The target is an anti-sigma factor antagonist from a Streptomyces species.

Target sequence: MGCIEDLERGEQGVTDDVQRRVVHVGGEMDVDRAPMLRHALHTAITEPGGPAEIVVDLSDLSFCDSSGLSVLVNARPTAAEHGRRISLRNPQPQFRRLLEMSGADALFPITDS

Starting nanobody, numbered sequentially along the chain: QVQLQESGGGLVQAGGSLRLSCAASGSISIVYNMGWYRQAPGKEREFVAGINEFGLTKYADSVKGRFTISRDNAKNTVYLQMNSLKPEDTAVYYCAVSQTISVGGFRPIDEDNDYWGQGTQVTVSS

Predicted starting complex, target first:
Amino acid sequence: MGCIEDLERGEQGVTDDVQRRVVHVGGEMDVDRAPMLRHALHTAITEPGGPAEIVVDLSDLSFCDSSGLSVLVNARPTAAEHGRRISLRNPQPQFRRLLEMSGADALFPITDS
Amino acid sequence: QVQLQESGGGLVQAGGSLRLSCAASGSISIVYNMGWYRQAPGKEREFVAGINEFGLTKYADSVKGRFTISRDNAKNTVYLQMNSLKPEDTAVYYCAVSQTISVGGFRPIDEDNDYWGQGTQVTVSS
């Protein structure tokens, strides 16, 4: 086994693996749309053979009320039961405020990129 | 890894029709969103049409009423029926598919979960 082949296989395997499942949420999230978010999270959580990390991308979410927040919070125990973890990415100012006011920002890893 | 096979492009007279196809294959667990984009020379790539896993569609204003997107989930294939073609529809048409689960969006947003085709040329002569 050549050193170059081992290095290339290792690098390609790391870069080619799906390491996370992205759930993208756009527009406005309220009581009428919260069930769609619940379904999307359940799909990611129960995906057979799916990645352990579920990233909720919030970059296009301009508004979210307590119903949408509750869906995210309530998904955490179900995700943990399936060996999955939920993180948040790019919350907009309105939702970041809701996370802070509710204390939910302590429940999720949050990244801005 | 997801691979995209586009087909159906070509040269057509103004007022004519073409049907584009794009089949997704490879290490596919789930394909949630499928869509078409186009790029004319000297212009930015623009959204044309998208369809989610439930069949909800979205169209650019410039193509509404003339183009119809559809999908066959069993084949992981998306189609674009282009009717009443105009010279301004001349462009390279790109298929895009996403394994990102989307609530309220249709565009690719994540390079790890999203894939683009190589493009197929559509030329509409006057």

All structures and binding effects described here are computed, not measured.

The first step makes V31L, Q99R and G105T in the binder. Val31 in CDR1 has no lasting contact, while in CDR3 Gln99 forms a backbone hydrogen bond with target Arg21 and Gly105 grazes target His24. The trio is expected to enhance affinity and becomes the baseline. Thr105 now rests against target Gly26, and binder Phe54 against target His39. Leu31 stays unengaged, and Arg99 lies against target Arg21 despite their like charges. Added contact may outweigh that repulsion, though no single mutation can be credited.

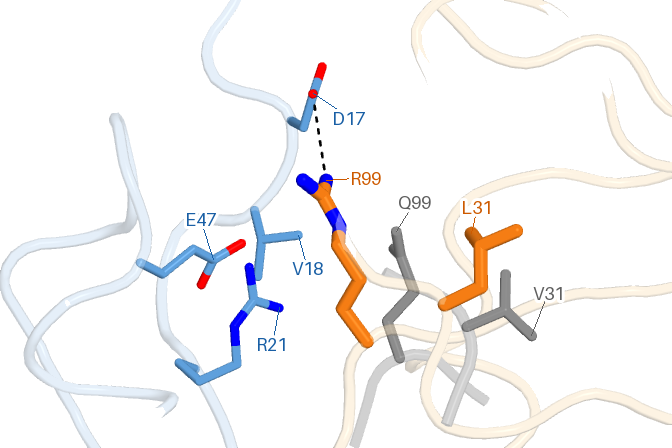
Q99R and V31L with target Asp17, Val18, Arg21 and Glu47, showing old side chains in gray, new ones in orange and target residues in blue. Dashes in these pictures mark polar contacts in a single prediction; the description keeps to bonds found in a majority of the models.

Next, D110E lengthens an acidic CDR3 side chain that has no regular partner on the target. This is expected to enhance affinity, so it is carried forward. Glu110 finds no partner either, but binder Val103 gains contact with target Val25, Arg107 settles against target Asp60, and Asp112 forms a salt bridge with target Arg89. Binder Tyr32 and Phe54 lose some packing. Any benefit is probably indirect, through how the loop sits.

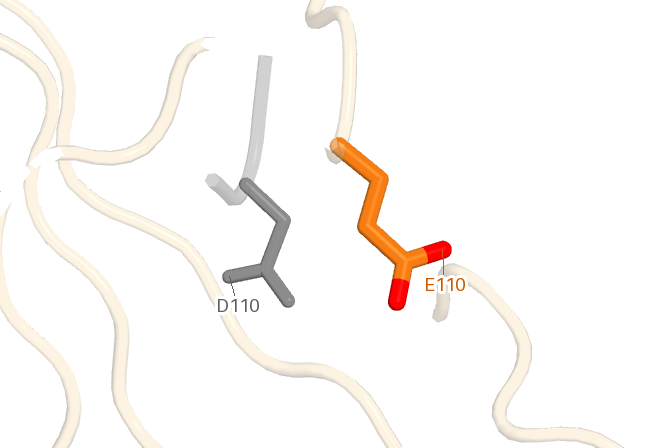
D110E, with no target residue near enough to draw.

I101V trims a CDR3 side chain nestled among target Arg21, Val23, Ala40, Thr43 and Ala44, at a position whose backbone pairs with target Val22 and His24. Losing one methylene is expected to reduce affinity sharply, and isoleucine stays. Valine keeps the backbone hydrogen bonds but loses the side-chain packing, and binder Val103 parts from target Val25. Valine is likely too short to fill this largely nonpolar space between strand and helix.

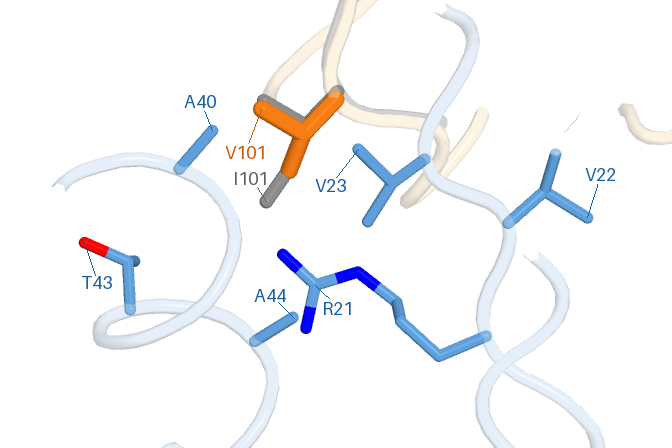
I101V among target Arg21, Val22, Val23, Ala40, Thr43 and Ala44.

The following step combines Y32F, R99N and I101L. Binder Tyr32 brushes target Arg21 and Thr43, Arg99 now has a salt bridge to target Glu47 as well as a backbone bond to Arg21, and Ile101 sits between strand and helix. The set is expected to reduce affinity and is dropped. Phe32 is unengaged, Asn99 loses both polar links, and Leu101 reaches target Val23, Thr43 and Ala44 but not Arg21 or Ala40. Lost charge pairing and a looser fit could both contribute.

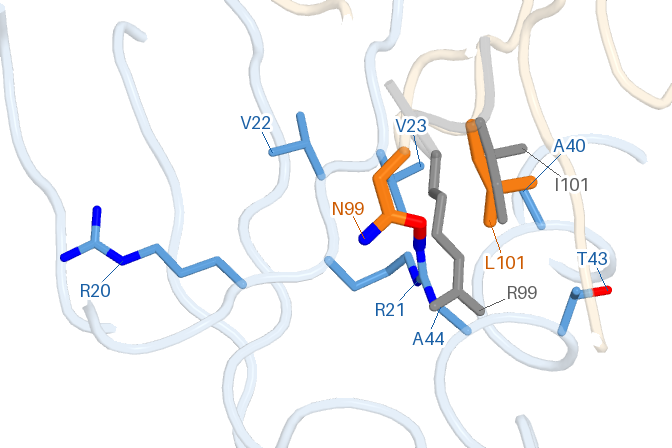
I101L and R99N with target Arg20 through Val23, Ala40, Thr43 and Ala44.

D114R reverses the charge of a CDR3 residue that only skims target Gln19. It is expected to reduce affinity, leaving the baseline as it is. Arg114 merely brushes target Val18, and the binder repositions. Its Ile30 and Phe54 gain contacts on the helix, but Ile101, Val103 and Arg107 lose packing with target Arg21, Val25 and Asp60, respectively. That exchange seems a poor one.

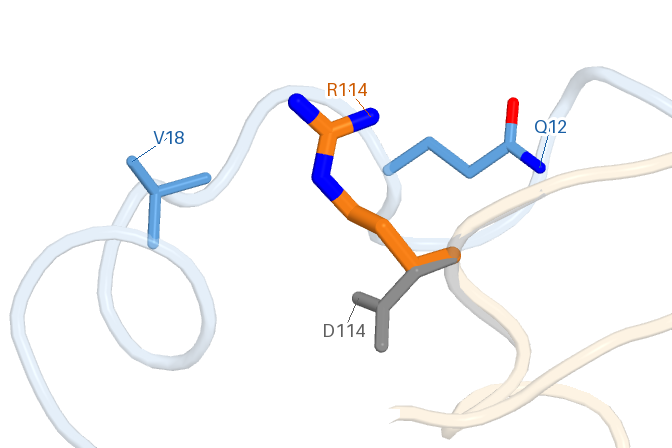
D114R near target Gln12 and Val18, with the old binder overlaid on the new pose.

Y32W enlarges the CDR1 ring that lightly touches target Arg21 and Thr43. The swap is expected to leave affinity about the same and is not kept. Trp32 makes no lasting contact, while binder Glu111 picks up a backbone hydrogen bond to target Arg20. In this pose, the ring at 32 appears to contribute little.

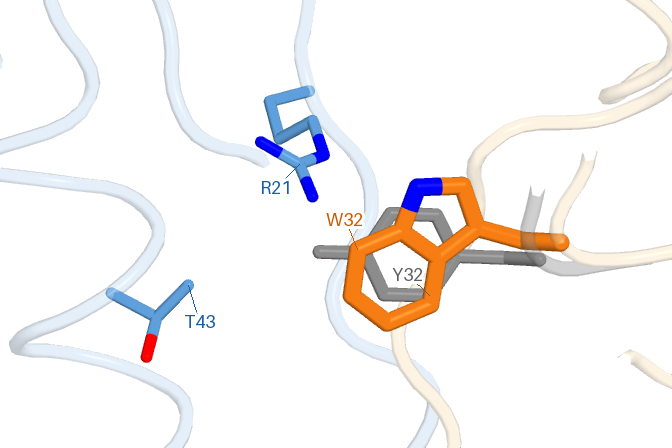
Y32W beside target Arg21 and Thr43.

S29N, Y32L and G104T come together. Binder Ser29 is unengaged at this stage, Tyr32 skims target Arg21 and Thr43, and Gly104 in CDR3 grazes target Gly26. The combination is expected to reduce affinity greatly and is set aside. Thr104 bonds to the backbone of target Gly26 and leans on Arg33, while Asn29 and Leu32 make only glancing contacts. However, the binder loses its Arg107 hydrogen bond to target Ser59 and its Asp112 salt bridge to target Arg89. A branched residue replacing glycine may disturb the loop, but that effect is not isolated.

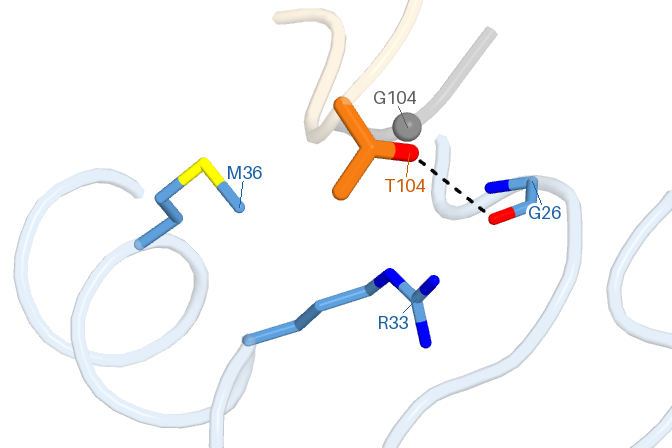
G104T with target Gly26, Arg33 and Met36.

I101N, G104H and T105S all fall in CDR3, where Ile101 lies between the target's strand and helix, and Gly104 and Thr105 meet target Gly26. Together they are expected to reduce affinity severely, so the baseline holds. No reliable binding arrangement emerges, and contacts cannot be read. A polar amide in isoleucine's greasy niche is a plausible cause, though the other mutations may share the blame.

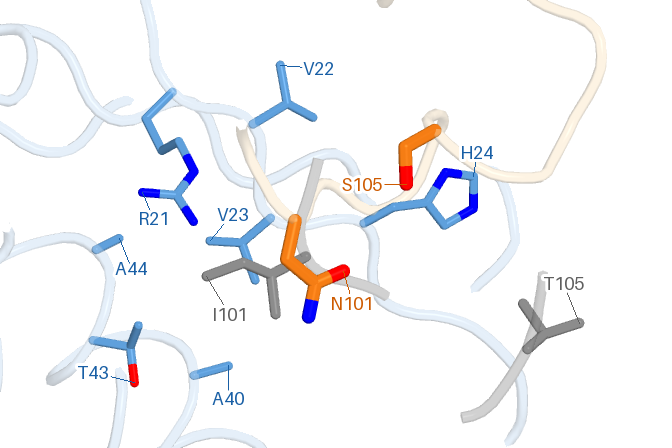
I101N and T105S overlaid on the earlier pose, with target Arg21 through His24, Ala40, Thr43 and Ala44.

The next step pairs S29N in CDR1 with E53G and L56I in CDR2. None of the old residues holds a contact with the target. This variant is expected to enhance affinity and takes over as the baseline. Asn29 just brushes target Thr43, and Gly53 and Ile56 remain unengaged, but the binder moves. Its Leu31 now lies against target His39 and Thr43, and Tyr32 hydrogen-bonds to target Glu47. In exchange, Arg99 loses its backbone bond to target Arg21, and Ile101 leaves target Arg21 and Ala44. Closer seating of CDR1 on the helix may explain the gain.

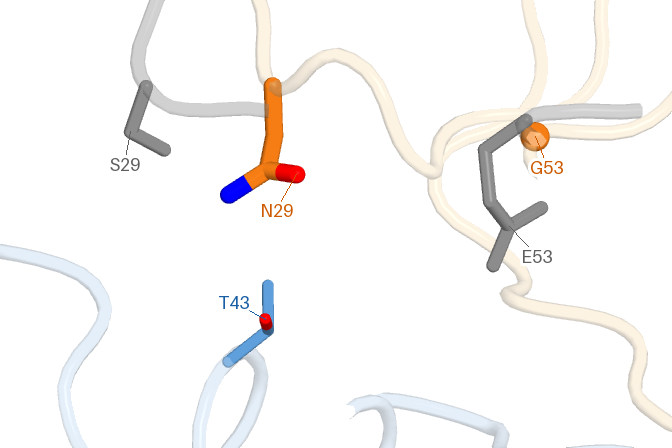
S29N and E53G with target Thr43, the old binder overlaid on the new pose.

G104A adds a methyl group to the binder glycine that skims target Gly26. Even this small addition is expected to reduce affinity, and glycine remains. Ala104 only grazes target Gly26, Met29, Arg33 and Met36, while binder Ile101 loses contact with target Thr43. Alanine may give up glycine's flexibility without gaining a useful interaction.

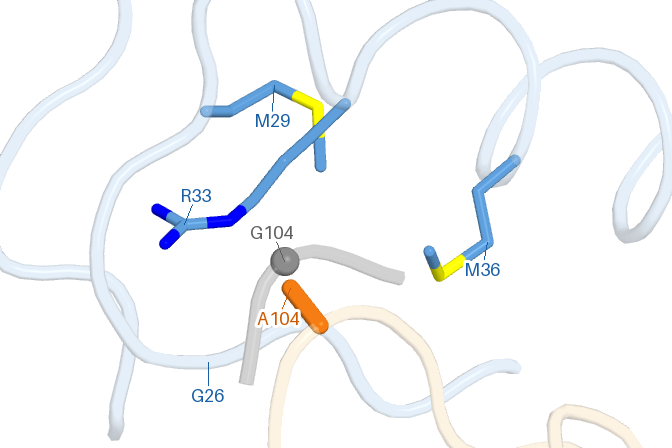
G104A facing target Gly26, Met29, Arg33 and Met36.

N29S restores the original serine, alongside N33D and G104Q. Beforehand, binder Asn29 brushes target Thr43, Asn33 has no partner, and Gly104 grazes target Gly26. These mutations are expected to enhance affinity, and all join the baseline. Gln104 hydrogen-bonds to the backbone of target Gly26 and Glu28, bonds to Arg33, and lies along Arg33 and Met36. Binder Thr105 also gains target His24, while contacts at 29 and 33 are unchanged. Glutamine's reach and its ability to donate and accept hydrogen bonds make it the likeliest contributor, although it is not tested alone.

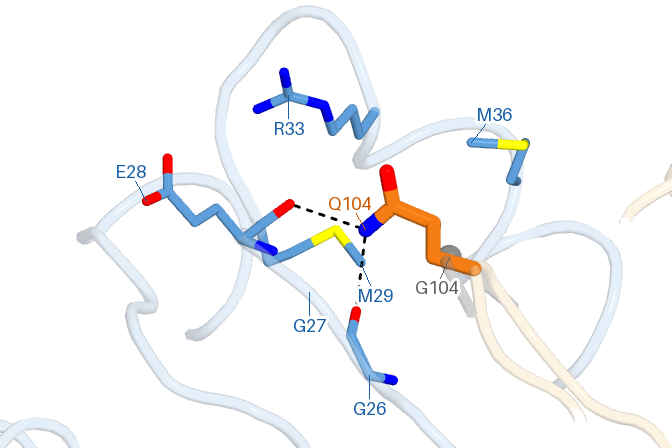
G104Q with target Gly26 through Met29, Arg33 and Met36.

I109G removes a CDR3 side chain that makes no sustained contact. Affinity is expected to stay essentially level, and the baseline keeps isoleucine. Gly109 is just as unengaged, suggesting that this side chain matters little to the interface.

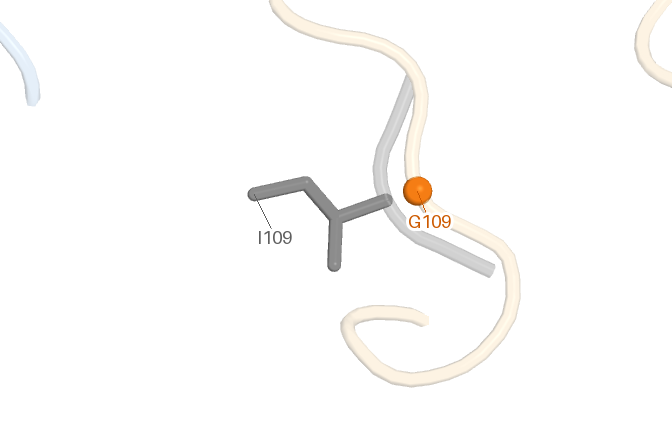
I109G, with no target residue within drawing range.

S29T, L31Y and Q104L act on binder Ser29, which skims target Thr43, Leu31, which rests on target His39 and Thr43, and Gln104, with its hydrogen bonds to the target's loop and Arg33. The step is expected to reduce affinity and is not adopted. Thr29 meets target Thr43 more fully, Tyr31 keeps leucine's partners, and binder Ile101 regains target Ala44. Leu104 sits against target Met29, Arg33 and Met36 but cannot make side-chain hydrogen bonds. Their loss is the most evident cost.

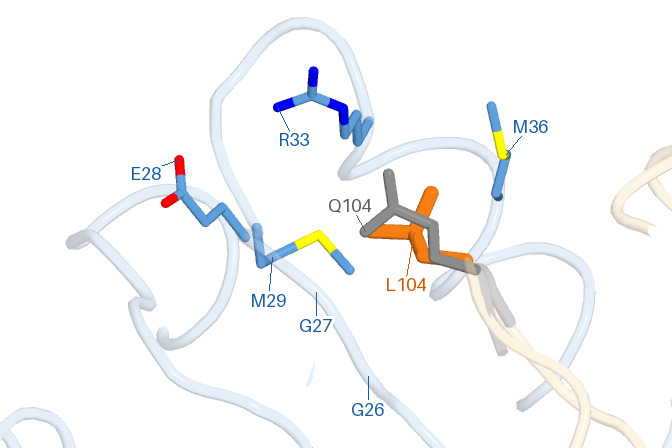
Q104L with target Gly26 through Met29, Arg33 and Met36.

Y32R, F54T and D114S touch all three binder loops. Tyr32 hydrogen-bonds to target Glu47, Phe54 lies on target Met36, and Asp114 grazes target Val18. This set is expected to reduce affinity by a wide margin and is discarded. Arg32 forms a salt bridge with Glu47 but brings another positive charge near target Arg21, while Thr54 and Ser114 are out of contact. Repulsion and the uncovering of Met36 may outweigh the new charge pair.

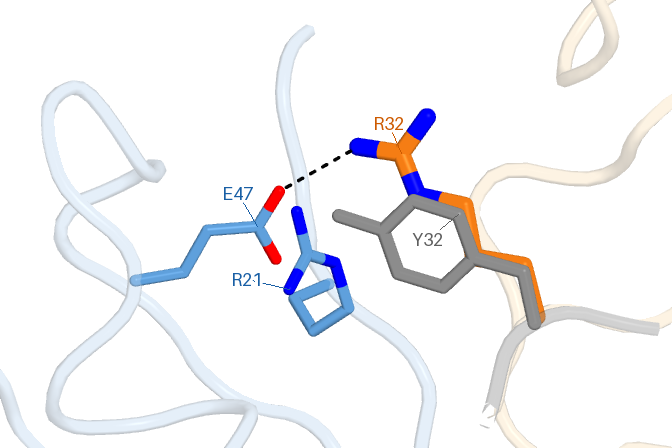
Y32R with target Arg21 and Glu47.

P108F replaces a CDR3 proline that has no persistent contact with the target. It is expected to reduce affinity, so proline stays. Phe108 finds no partner either, and the contacts do not explain the result. Proline's rigidity may help shape the loop.

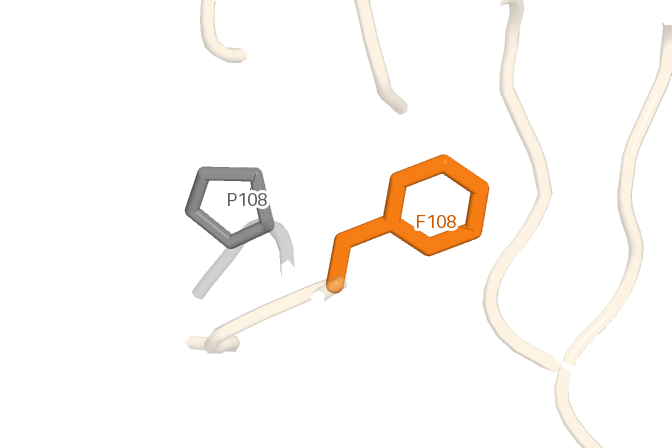
P108F with the old binder overlaid on the new pose and no target residue close enough to draw.

Another step combines Y32N, F54M and R99E. Binder Tyr32 and Arg99 both engage target Glu47, Arg99 also lies against target Arg21, and Phe54 covers target Met36. The mutations are expected to reduce affinity steeply, and the baseline stands. Glu99 makes a salt bridge and a backbone hydrogen bond with Arg21, and Met54 keeps contact with Met36. Yet Asn32 is unengaged, and neither position now holds Glu47. Pairing with Arg21 apparently cannot offset what the set gives up.

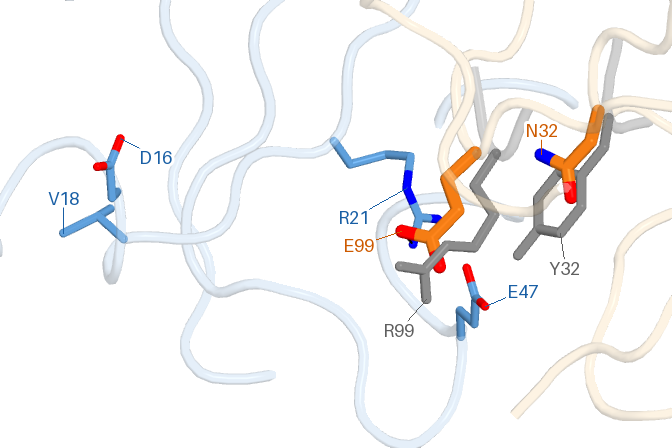
R99E and Y32N with target Asp16, Val18, Arg21 and Glu47.

Y32F, R99L and V103R alter the binder's partners for target Glu47, along with Val103, which pairs with the backbone of target His24 and Gly26 and nestles against Val25, Met36 and Leu37. They are expected to reduce affinity drastically and are rejected. The modelled complex is too uncertain to assign contacts. Phe32 and Leu99 lack the polar groups that held Glu47, and a long, charged arginine probably fits poorly in valine's nonpolar site.

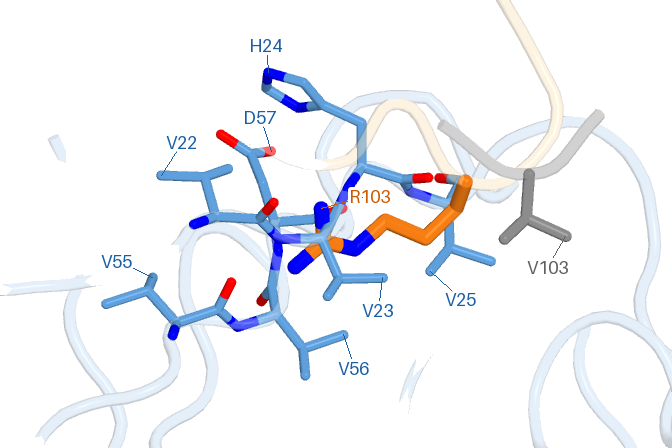
V103R overlaid on the earlier pose, with target Val22 through Val25 and Val55 through Asp57.

The best design overall carries V31L, N33D, E53G, L56I, Q99R, G104Q, G105T and D110E. It has a confidently modelled interface and is expected to enhance affinity greatly relative to the start.

Final sequence: QVQLQESGGGLVQAGGSLRLSCAASGSISILYDMGWYRQAPGKEREFVAGINGFGITKYADSVKGRFTISRDNAKNTVYLQMNSLKPEDTAVYYCAVSRTISVQTFRPIEEDNDYWGQGTQVTVSS

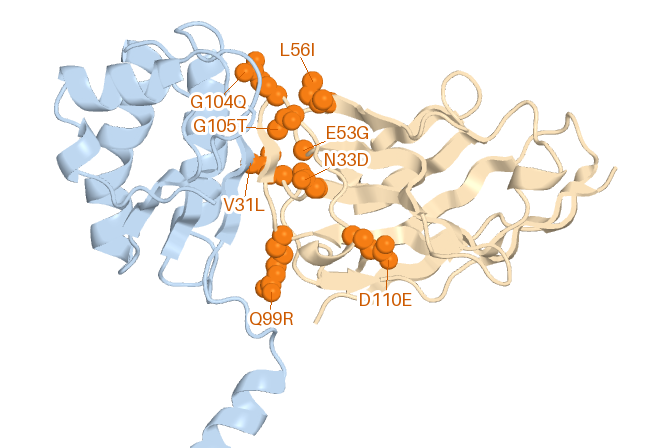
The final complex, with the target in pale blue, the binder in pale orange and side chains that differ from the start as orange spheres.

Against this target, the predictions favor a CDR3 that pairs its backbone with the target's Val22 to Gly26 stretch and turns nonpolar side chains toward the neighboring helix. Isoleucine is preferred at binder position 101, against target Ala40 and Thr43, and valine at 103 fits among target Val25, Met36 and Leu37. Position 104 appears to want a long polar side chain such as glutamine, able to reach the target's loop backbone and Arg33.

Around that core, the favored design places Leu31 and Phe54 on the target helix, holds target Glu47 with Tyr32 and Arg99, rests Thr100 and Thr105 along the paired stretch, and links Arg107 to target Ser59 and Asp60. It also keeps Pro108 and Glu110, which seem to act indirectly.

The predictions argue against shortening Ile101, or placing alanine at 104 or arginine at 114. More tentatively, since these mutations came in groups, they disfavor polar or charged residues at 101 and 103, leucine at 104, a small residue at 54, and giving up the contacts with target Glu47.